The target is a MIP18 family-like domain-containing protein from Corynebacterium.

Target sequence: MTDPVDPYQNENSSFSAGGERPEQTEEQLSKAFDITEFMRDVIDPELGINVVDLGLVYDLWLEEEDGKELAMINMTLTSPACPLTDVIAEQVEDIVTGKKLADGVRINWVWMPPWGPHMISEEGREQLQALGFAV

Starting antibody Fv, numbered sequentially along each chain: VH: EVQLVQSGAEVKKPGASVKVSCKASGYIFTDDSIHWVRQAPGQGLEWIGYIFPDYDYTTYRRKFQGRVTMTADTSTSTVYMELSSLRSEDTAVYYCARGPYDSYSYSLDYWGQGTLVTVSS VL: DVQVTQSPSSLSASVGDRVTITCRSSQSLELNIFGNFLSWYLHKPGKAPQLLIYEASNRASGVPDRFSGSGSGTDFTLTISSLQPEDFATYYCQQTWDPPYTFGQGTKVEIK

Predicted structure:
């Protein structure tokens, strides 16, 4: 039985923008992985570290709507009071559509599970150290 | 001024359940978490879990999983903690405490007065 | 789970003494831009716990300046610079890095 406190094992999470997360094909999973890697170019302007290494991307998958392929992204911020959703969303859209990784993007801002420092990747902690932050 | 007022002491038999309330005032109830912490006689403080009332999101320490349920009634600004299948080692003072929603820290800045739950045969 | 361990378990001291309590974490609690994910509490019998220090070194509102916190990473210290009669209590550290947000076992400070 999975530990219900694990943020990545909430089976009935409604984090998708339009409903339940659809089953992904192997091609979609590979593409979702690739898009997630390009999201490393999206920088949290407060911290100067990319959103993927900060653990701010909770999920990314693909959906087809009206013949268009959309990247669906569940994202959070380090604090719900943070006013940076528009800045980050603009970067995400520029990367996803500007690099033609998908036809569009839909960001669902999610606040649960609450972000915490344990979500920062080892690479993110190394980058914070390189910027002069203790980790 | 932030206040957390808890329900009164309870005496229970083993195998029963107890439901402790925690009524909040003096802040925006749905913005912050409410944590539950207990202290058994002669023991230290033990974190049980928390709830974010606005999201009905809960996290419980593994040893309580399956026996504890935390709920909130936003219309009354009240959080409840229910502990089932009580045992004598559940005898403790139970506290609710506010954890401001700051993704960096959940320091417990305001505490309820505590509720003694006694489990005896 | 992150564990925190306090030392000593108990101590006796006189009014006016400098008292030092340590808290050691099983992993680093430091994220420099966000500080250290450690808090200190005072708990007297029959009363609710009281927050003394948050983020390892910041004194909570209304807490006397004789209380100070220091340390980073895995090693933290609560210092009472001049012990007062009202300071007999049990002191707890708590980590808030990763749920479950565990407390230390406590340090009982007894006034001679």
């Amino acid at each position: 039985m999975t530990d219900p406190v694990d943020p990545y094992q909430n089976e009935n999470s409604s984090f998708s923008a339009g409903g339940e997360r659809p089953e992904q094909t192997e091609e979609q999973l590979s593409k979702a992985f690739d898009i997630t890697e390009f999201m490393r170019d999206v920088i949290d302007p407060e911290l100067g570290i990319n959103v993927v290494d900060l653990g701010l991307v909770y999920d990314l998958w693909l959906e087809e709507e009206d013949g268009k392929e959309l990247a669906m992204i569940n994202m959070t911020l380090t604090s719900p009071a943070c006013p940076l959703t528009d800045v980050i969303a603009e970067q995400v859209e520029d990367i996803v559509t500007g690099k033609k990784l998908a036809d569009g993007v839909r960001i669902n801002w999610v606040w649960m599970p609450p972000w915490g420092p344990h979500m920062i990747s080892e690479e993110g902690r190394e980058q914070l150290q390189a910027l002069g932050f203790a980790v | 001024e932030v206040q957390l007022v808890q329900s009164g002491a309870e005496v229970k038999k083993p195998g029963a359940s107890v439901k402790v309330s925690c009524k909040a005032s003096g802040y925006i109830f749905t913005d912050d978490s409410i944590h539950w912490v207990r202290q058994a006689p002669g023991q230290g403080l033990e974190w049980i879990g928390y709830i974010f009332p606005d999201y009905d999101y809960t996290t419980y320490r593994r040893k309580f999983q399956g026996r504890v349920t935390m709920t909130a009634d936003t219309s009354t600004s009240t959080v409840y903690m229910e502990l089932s299948s009580l045992r004598s080692e559940d005898t403790a003072v139970y506290y609710c405490a506010r954890g401001p929603y700051d993704s960096y820290s959940y320091s417990l800045d305001y505490w309820g007065q505590g509720t003694l739950v006694t489990v005896s045969s | 789970d992150v564990q925190v361990t306090q030392s000593p378990s108990s101590l006796s001291a006189s009014v006016g003494d400098r008292v030092t309590i340590t808290c050691r974490s099983s992993q680093s609690l430091e994220l420099n831009i966000f500080g250290n994910f450690l808090s200190w509490y005072l708990h007297k019998p029959g009363k609710a716990p009281q927050l003394l220090i948050y983020e390892a070194s910041n004194r909570a509102s209304g807490v006397p300046d004789r209380f100070s916190g220091s340390g980073s990473g895995t090693d933290f210290t609560l210092t009472i610079s001049s012990l007062q009669p009202e300071d007999f209590a049990t002191y707890y550290c708590q980590q808030t890095w990763d749920p479950p947000y565990t407390f230390g076992q406590g340090t009982k400070v007894e006034i001679k």

All structures and binding effects described here are computed, not measured.

Problem: Light-chain Glu30 rests against target Ala134, and light-chain Leu31 against target Trp115 and Ile120. With E30D/L31G, would you predict a stronger or weaker binder?

Solution: Neither; predicted binding is comparable, and the start remains the running best. Asp30 makes no lasting contact, and Gly31 only grazes target Pro117. The pose shifts and light-chain Phe34 trades target Leu47 for Pro117, so rearrangement may offset the lost packing.

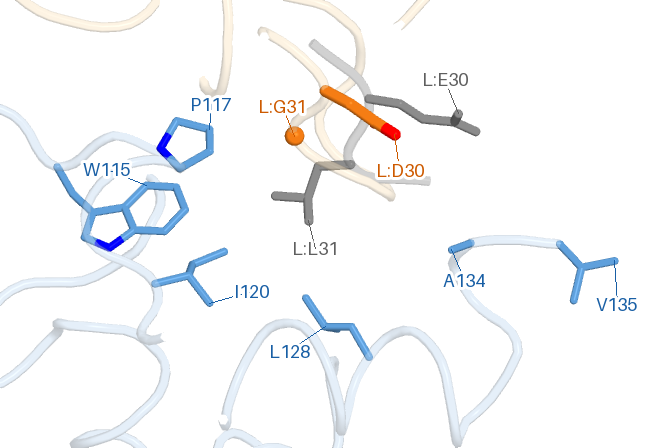
Light-chain E30D/L31G, with old side chains gray, new ones orange, and target residues including Trp115, Pro117, Ile120 and Ala134 blue. Only one of the repeated predictions is pictured each time, with dashes for its possible hydrogen bonds; only those that persist from model to model count as bonds in the text.

Problem: Light-chain Glu30 and Asn32 touch target Ala134 and Phe133, respectively. Gain, loss or no change from E30S/N32A?

Solution: A predicted gain, and this mutant becomes the running best. Ser30 has no stable contact, Ala32 skims target Leu128, Gln129 and Gly132, and light-chain Leu31 now reaches Leu128. Smaller side chains may help the loop settle against this target helix.

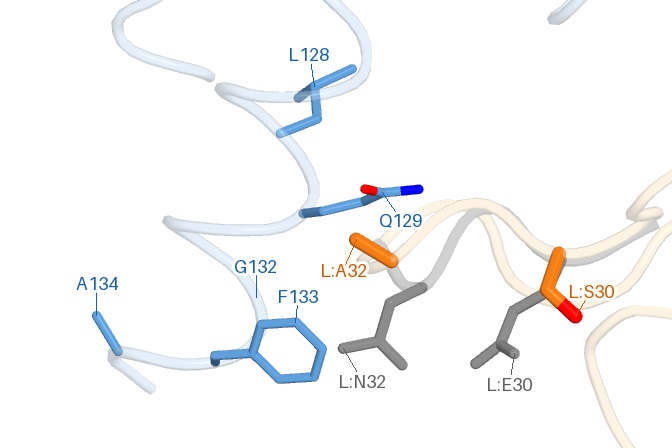
Light-chain E30S/N32A with target Leu128, Gln129, Phe133 and Ala134.

Problem: Heavy-chain Tyr104 brushes target Thr78 and Ser79, while light-chain Asp98 lies against target His118. How does Y104L/D98A change predicted affinity?

Solution: It raises it, and both changes join the running best. Leu104 meets target Trp115, Ala98 keeps His118, and in the shifted pose light-chain Ile33 reaches target Leu131. Added hydrophobic packing is a plausible cause, though neither change is tested alone.

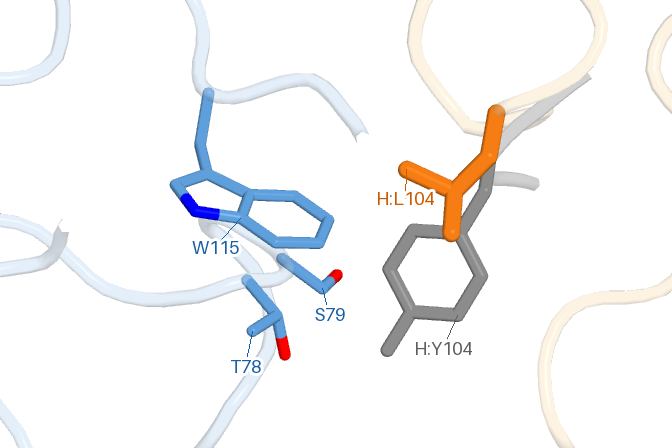
Heavy-chain Y104L with target Thr78, Ser79 and Trp115.

Problem: Heavy-chain Tyr50 grazes target Pro114, and light-chain Ala98 contacts target His118. A quick check on Y50K/A98R: gain, loss or wash?

Solution: A large predicted loss, so neither change is kept. The mutant cannot be placed reliably on the target, leaving no contacts to explain the result. Long, positively charged side chains may suit this proline-rich patch poorly.

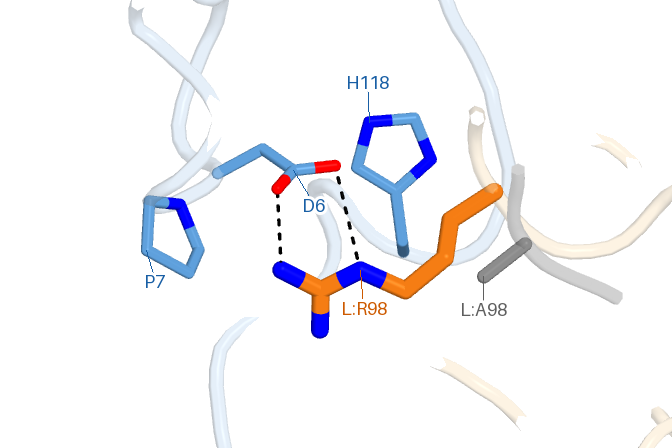
Light-chain A98R with target Asp6, Pro7 and His118.

Problem: Heavy-chain Tyr57 covers target Met112 and Pro113, and light-chain Leu31 sits among target Pro117, Ile120 and Leu128. Does Y57R/L31M damage binding?

Solution: It does; predicted binding suffers badly, and the running best stands. No dependable pose emerges. Replacing an aromatic ring with a charge on a nonpolar surface seems more disruptive than swapping leucine for methionine, but the two effects are not separated.

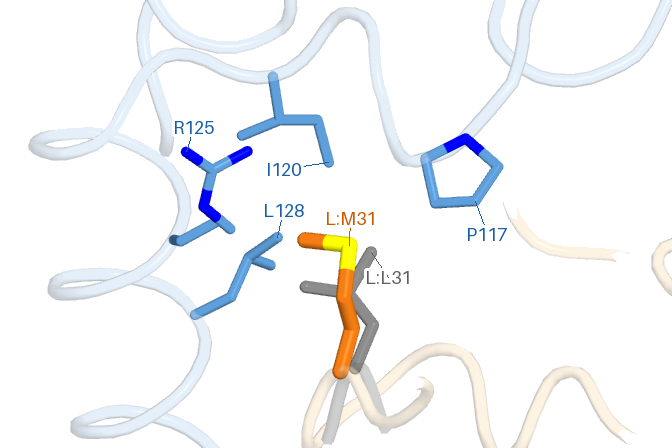
Light-chain L31M, laid onto the earlier design's pose, with target Pro117, Ile120, Arg125 and Leu128.

Problem: Light-chain Phe34 nestles among target Leu47, Thr78, Trp115 and Leu128, and light-chain Phe37 touches target Pro117. Where does F34Y/F37R stand relative to the running best?

Solution: Far behind in predicted binding, so it is dropped. The pose shifts, Tyr34 lies along target Trp115, Gly116 and Pro117, and Arg37 finds no steady partner. Light-chain Leu31 and Ile33 also lose packing. This largely hydrophobic patch probably disfavors the hydroxyl, the charge or both.

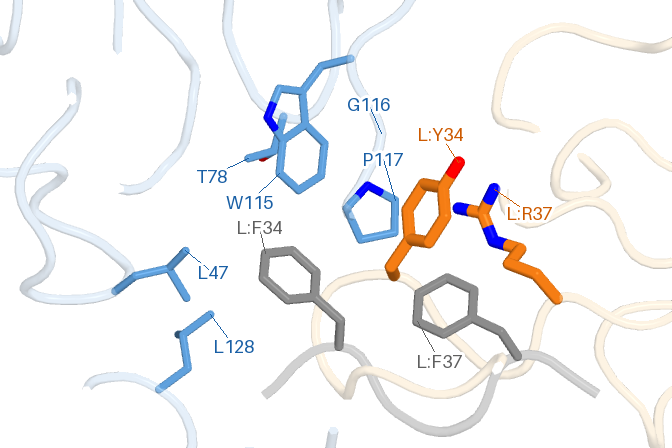
Light-chain F34Y/F37R with target Leu47, Thr78, Trp115, Pro117 and Leu128.

Problem: Light-chain Phe34 contacts target Leu47, Thr78, Trp115 and Leu128, and light-chain Ala98 meets target His118. Would F34G/A98S make a stronger or weaker binder?

Solution: Much weaker, by prediction, and the running best is unchanged. Ser98 retains His118, but Gly34 holds nothing, the pose moves, and light-chain Leu31 leaves target Pro117. The likely cause is removal of a ring that bridges several target segments.

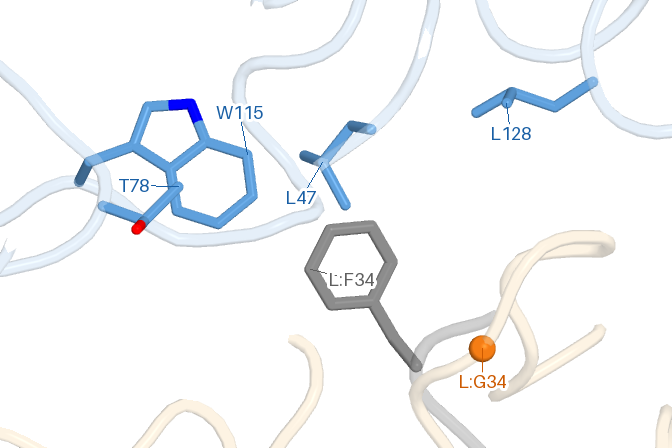
Light-chain F34G with target Leu47, Thr78, Trp115 and Leu128.

Problem: Heavy-chain Tyr55 rests on target Trp111 and Met112. Heavy-chain Tyr101 touches target Pro80 and Pro114 and hydrogen-bonds to the Trp111 backbone. Gain, loss or no change from Y55F/Y101M?

Solution: A predicted loss, and the mutant is set aside. Phe55 keeps the same partners in a shifted pose, whereas Met101 only brushes target Pro80, Trp111 and Met112. That points to position 101, which gives up both ring packing and a hydrogen bond.

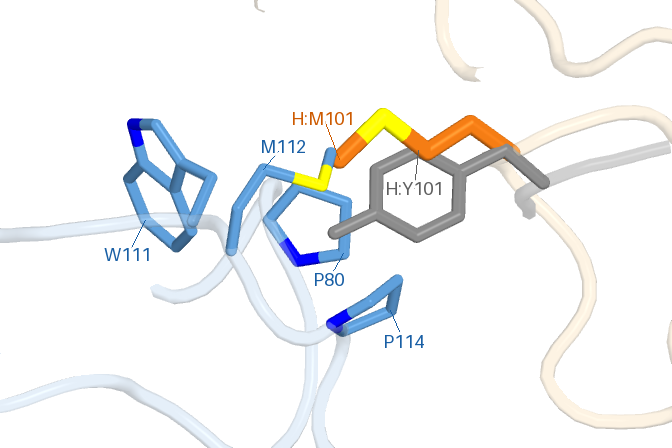
Heavy-chain Y101M with target Pro80, Trp111, Met112 and Pro114.

Problem: Light-chain Ile33 touches target Leu47 and Leu131. Light-chain Trp97 lies against target Pro117, His118 and Arg125, its backbone hydrogen-bonding to His118. How does I33P/W97Y change affinity?

Solution: Predicted affinity is about unchanged, so the running best stays. The pose shifts, and Pro33 meets target Leu47, Leu128 and Phe133. Tyr97 preserves the Pro117 and His118 interactions and hydrogen-bonds to Arg125, suggesting that another aromatic can serve here.

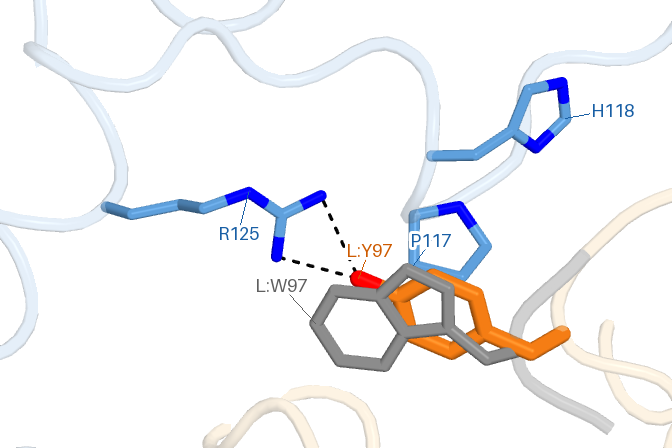
Light-chain W97Y with target Pro117, His118 and Arg125.

Problem: Light-chain Ile33 sits against target Leu47 and Leu131, and light-chain Ala98 against target His118. Is I33G/A98S a gain, a loss or a wash?

Solution: A large predicted gain, giving a new running best. The pose shifts, and Gly33 forms a backbone-to-backbone hydrogen bond with target Ala134. Light-chain Ala32 now presses on target Leu128 and Phe133, and light-chain Leu31 reaches target Arg125. Ser98 simply keeps His118, so the reseated loop is the likelier explanation, although serine may contribute.

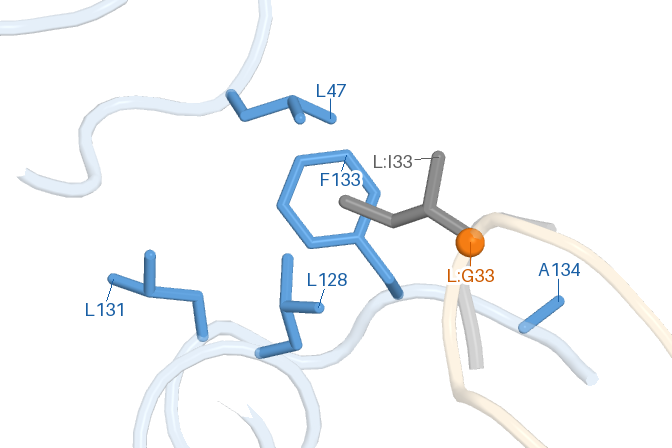
Light-chain I33G with target Leu47, Leu128, Leu131, Phe133 and Ala134.

Problem: Heavy-chain Asp102 has no stable target contact, while light-chain Gly33 bonds to the backbone of target Ala134. Does D102I/G33L damage binding?

Solution: It does; predicted binding suffers, and neither change is kept. Ile102 scarcely reaches target Pro80. Leu33 touches target Leu131 but lacks the Ala134 bond, and light-chain Ala32 loses target Phe133. Disturbing that arrangement probably costs more than leucine adds, though D102I may share the blame.

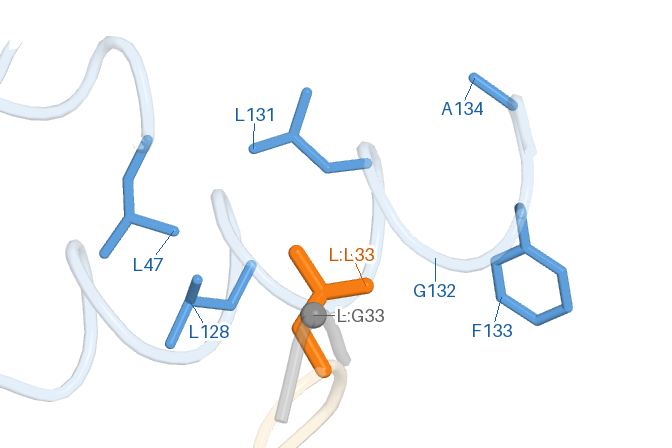
Light-chain G33L with target Leu47, Leu131, Phe133 and Ala134.

Problem: Heavy-chain Tyr106 rests on target Pro114, and light-chain Gly33 pairs with the backbone of target Ala134. Where does Y106F/G33Y stand relative to the running best?

Solution: About level in predicted binding, so it is not adopted. Phe106 keeps Pro114. Tyr33 preserves the Ala134 bond, contacts target Leu47 and Phe133, and hydrogen-bonds to target Glu46. Backbone pairing therefore seems more important at position 33 than small size.

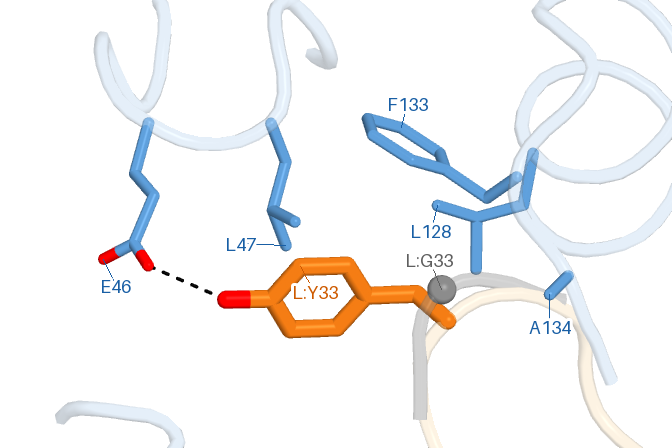
Light-chain G33Y with target Glu46, Leu47, Phe133 and Ala134.

Problem: Heavy-chain Phe52 covers target Met112 and Pro114. Heavy-chain Tyr101 contacts target Pro80 and Pro114 and bonds to the Trp111 backbone. Would F52V/Y101F make a stronger or weaker binder?

Solution: Neither; modelled binding is comparable, and the running best holds. Val52 keeps Met112 and Phe101 keeps Pro80, while heavy-chain Tyr57 picks up the Pro114 contact both lose. Set beside the methionine mutant, this suggests that the ring at 101 matters more than the hydrogen bond.

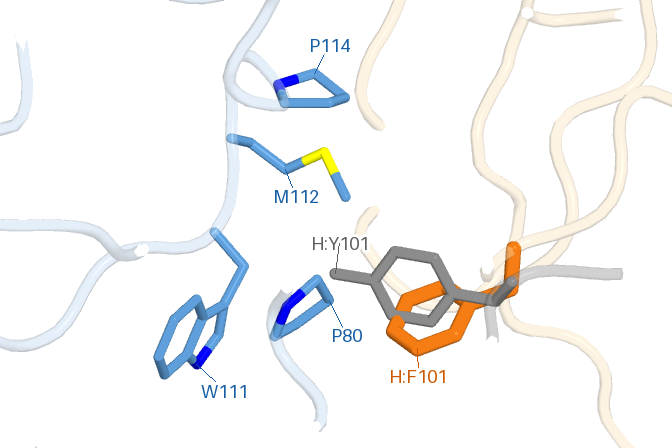
Heavy-chain Y101F with target Pro80, Trp111, Met112 and Pro114.

Problem: Heavy-chain Tyr106 touches target Pro114. Light-chain Trp97 contacts target Pro117, His118 and Arg125, with a backbone bond to His118. Gain, loss or no change from Y106H/W97P?

Solution: A large predicted loss, and the mutant is discarded. Without a reliable pose, the cause is uncertain. Proline removes the aromatic surface and constrains a backbone that bonded to the target, making it the likelier culprit, but the more polar His106 may also hurt.

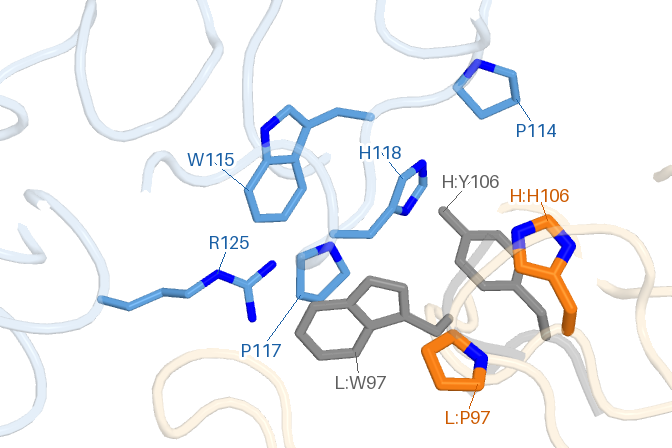
Heavy-chain Y106H and light-chain W97P with target Pro114, Pro117, His118 and Arg125.

Problem: Heavy-chain Tyr57 lies over target Met112 and Pro113, and light-chain Ser98 touches target His118. Does Y57R/S98M damage binding?

Solution: It does; predicted binding falls sharply, and the running best is retained. Again there is no trustworthy pose to inspect. Both mutants carrying Y57R fare badly with different partners, which implicates arginine without clearing Met98.

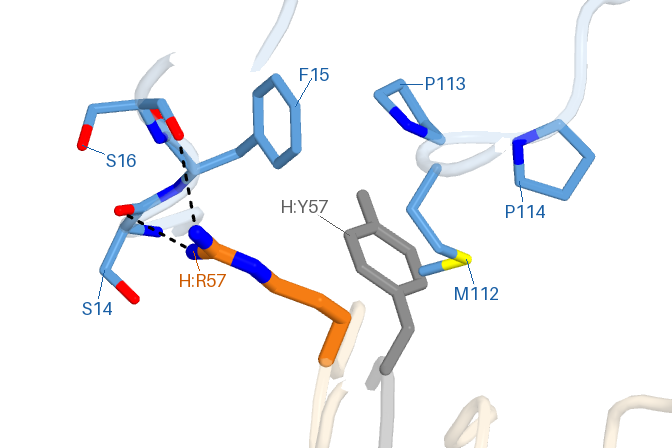
Heavy-chain Y57R with target Phe15, Met112, Pro113 and Pro114.

The overall best carries heavy-chain Y104L and light-chain E30S/N32A/I33G/D98S, and is predicted to bind far better than the start.

Final sequence: VH: EVQLVQSGAEVKKPGASVKVSCKASGYIFTDDSIHWVRQAPGQGLEWIGYIFPDYDYTTYRRKFQGRVTMTADTSTSTVYMELSSLRSEDTAVYYCARGPYDSLSYSLDYWGQGTLVTVSS VL: DVQVTQSPSSLSASVGDRVTITCRSSQSLSLAGFGNFLSWYLHKPGKAPQLLIYEASNRASGVPDRFSGSGSGTDFTLTISSLQPEDFATYYCQQTWSPPYTFGQGTKVEIK

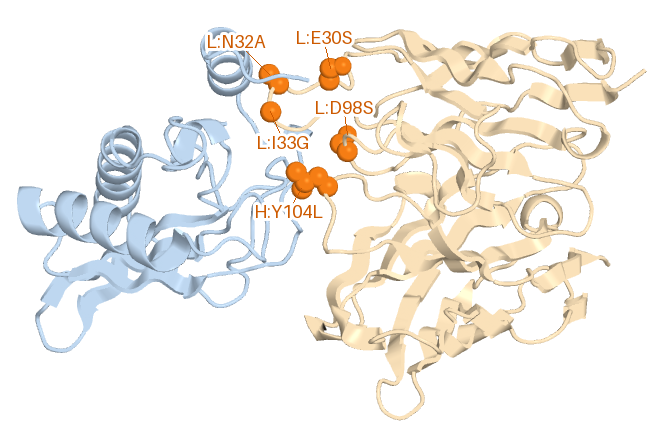
The whole final complex, with the target pale blue, the binder pale orange and side chains that differ from the start as orange spheres.

The predictions favor aromatic and hydrophobic cover for the target's proline-rich stretch from Trp111 to His118. Heavy-chain Phe52, Tyr55, Tyr57, Tyr101, Leu104 and Tyr106 provide it, together with light-chain Phe34, Phe37 and Trp97. Phenylalanine appears acceptable at heavy-chain 101 and 106, as do valine at heavy-chain 52 and tyrosine at light-chain 97.

They also favor small side chains at light-chain 30, 32 and 98, and a light-chain 33 whose backbone pairs with target Ala134, as glycine and tyrosine do.

Because the changes come in pairs, the cautions are inferences. In the heavy chain, avoid positive charge at 50 or 57 and loss of the ring at 101. In the light chain, avoid removing or adding polarity to the rings at 34 and 37, proline at 97, and long side chains at 98.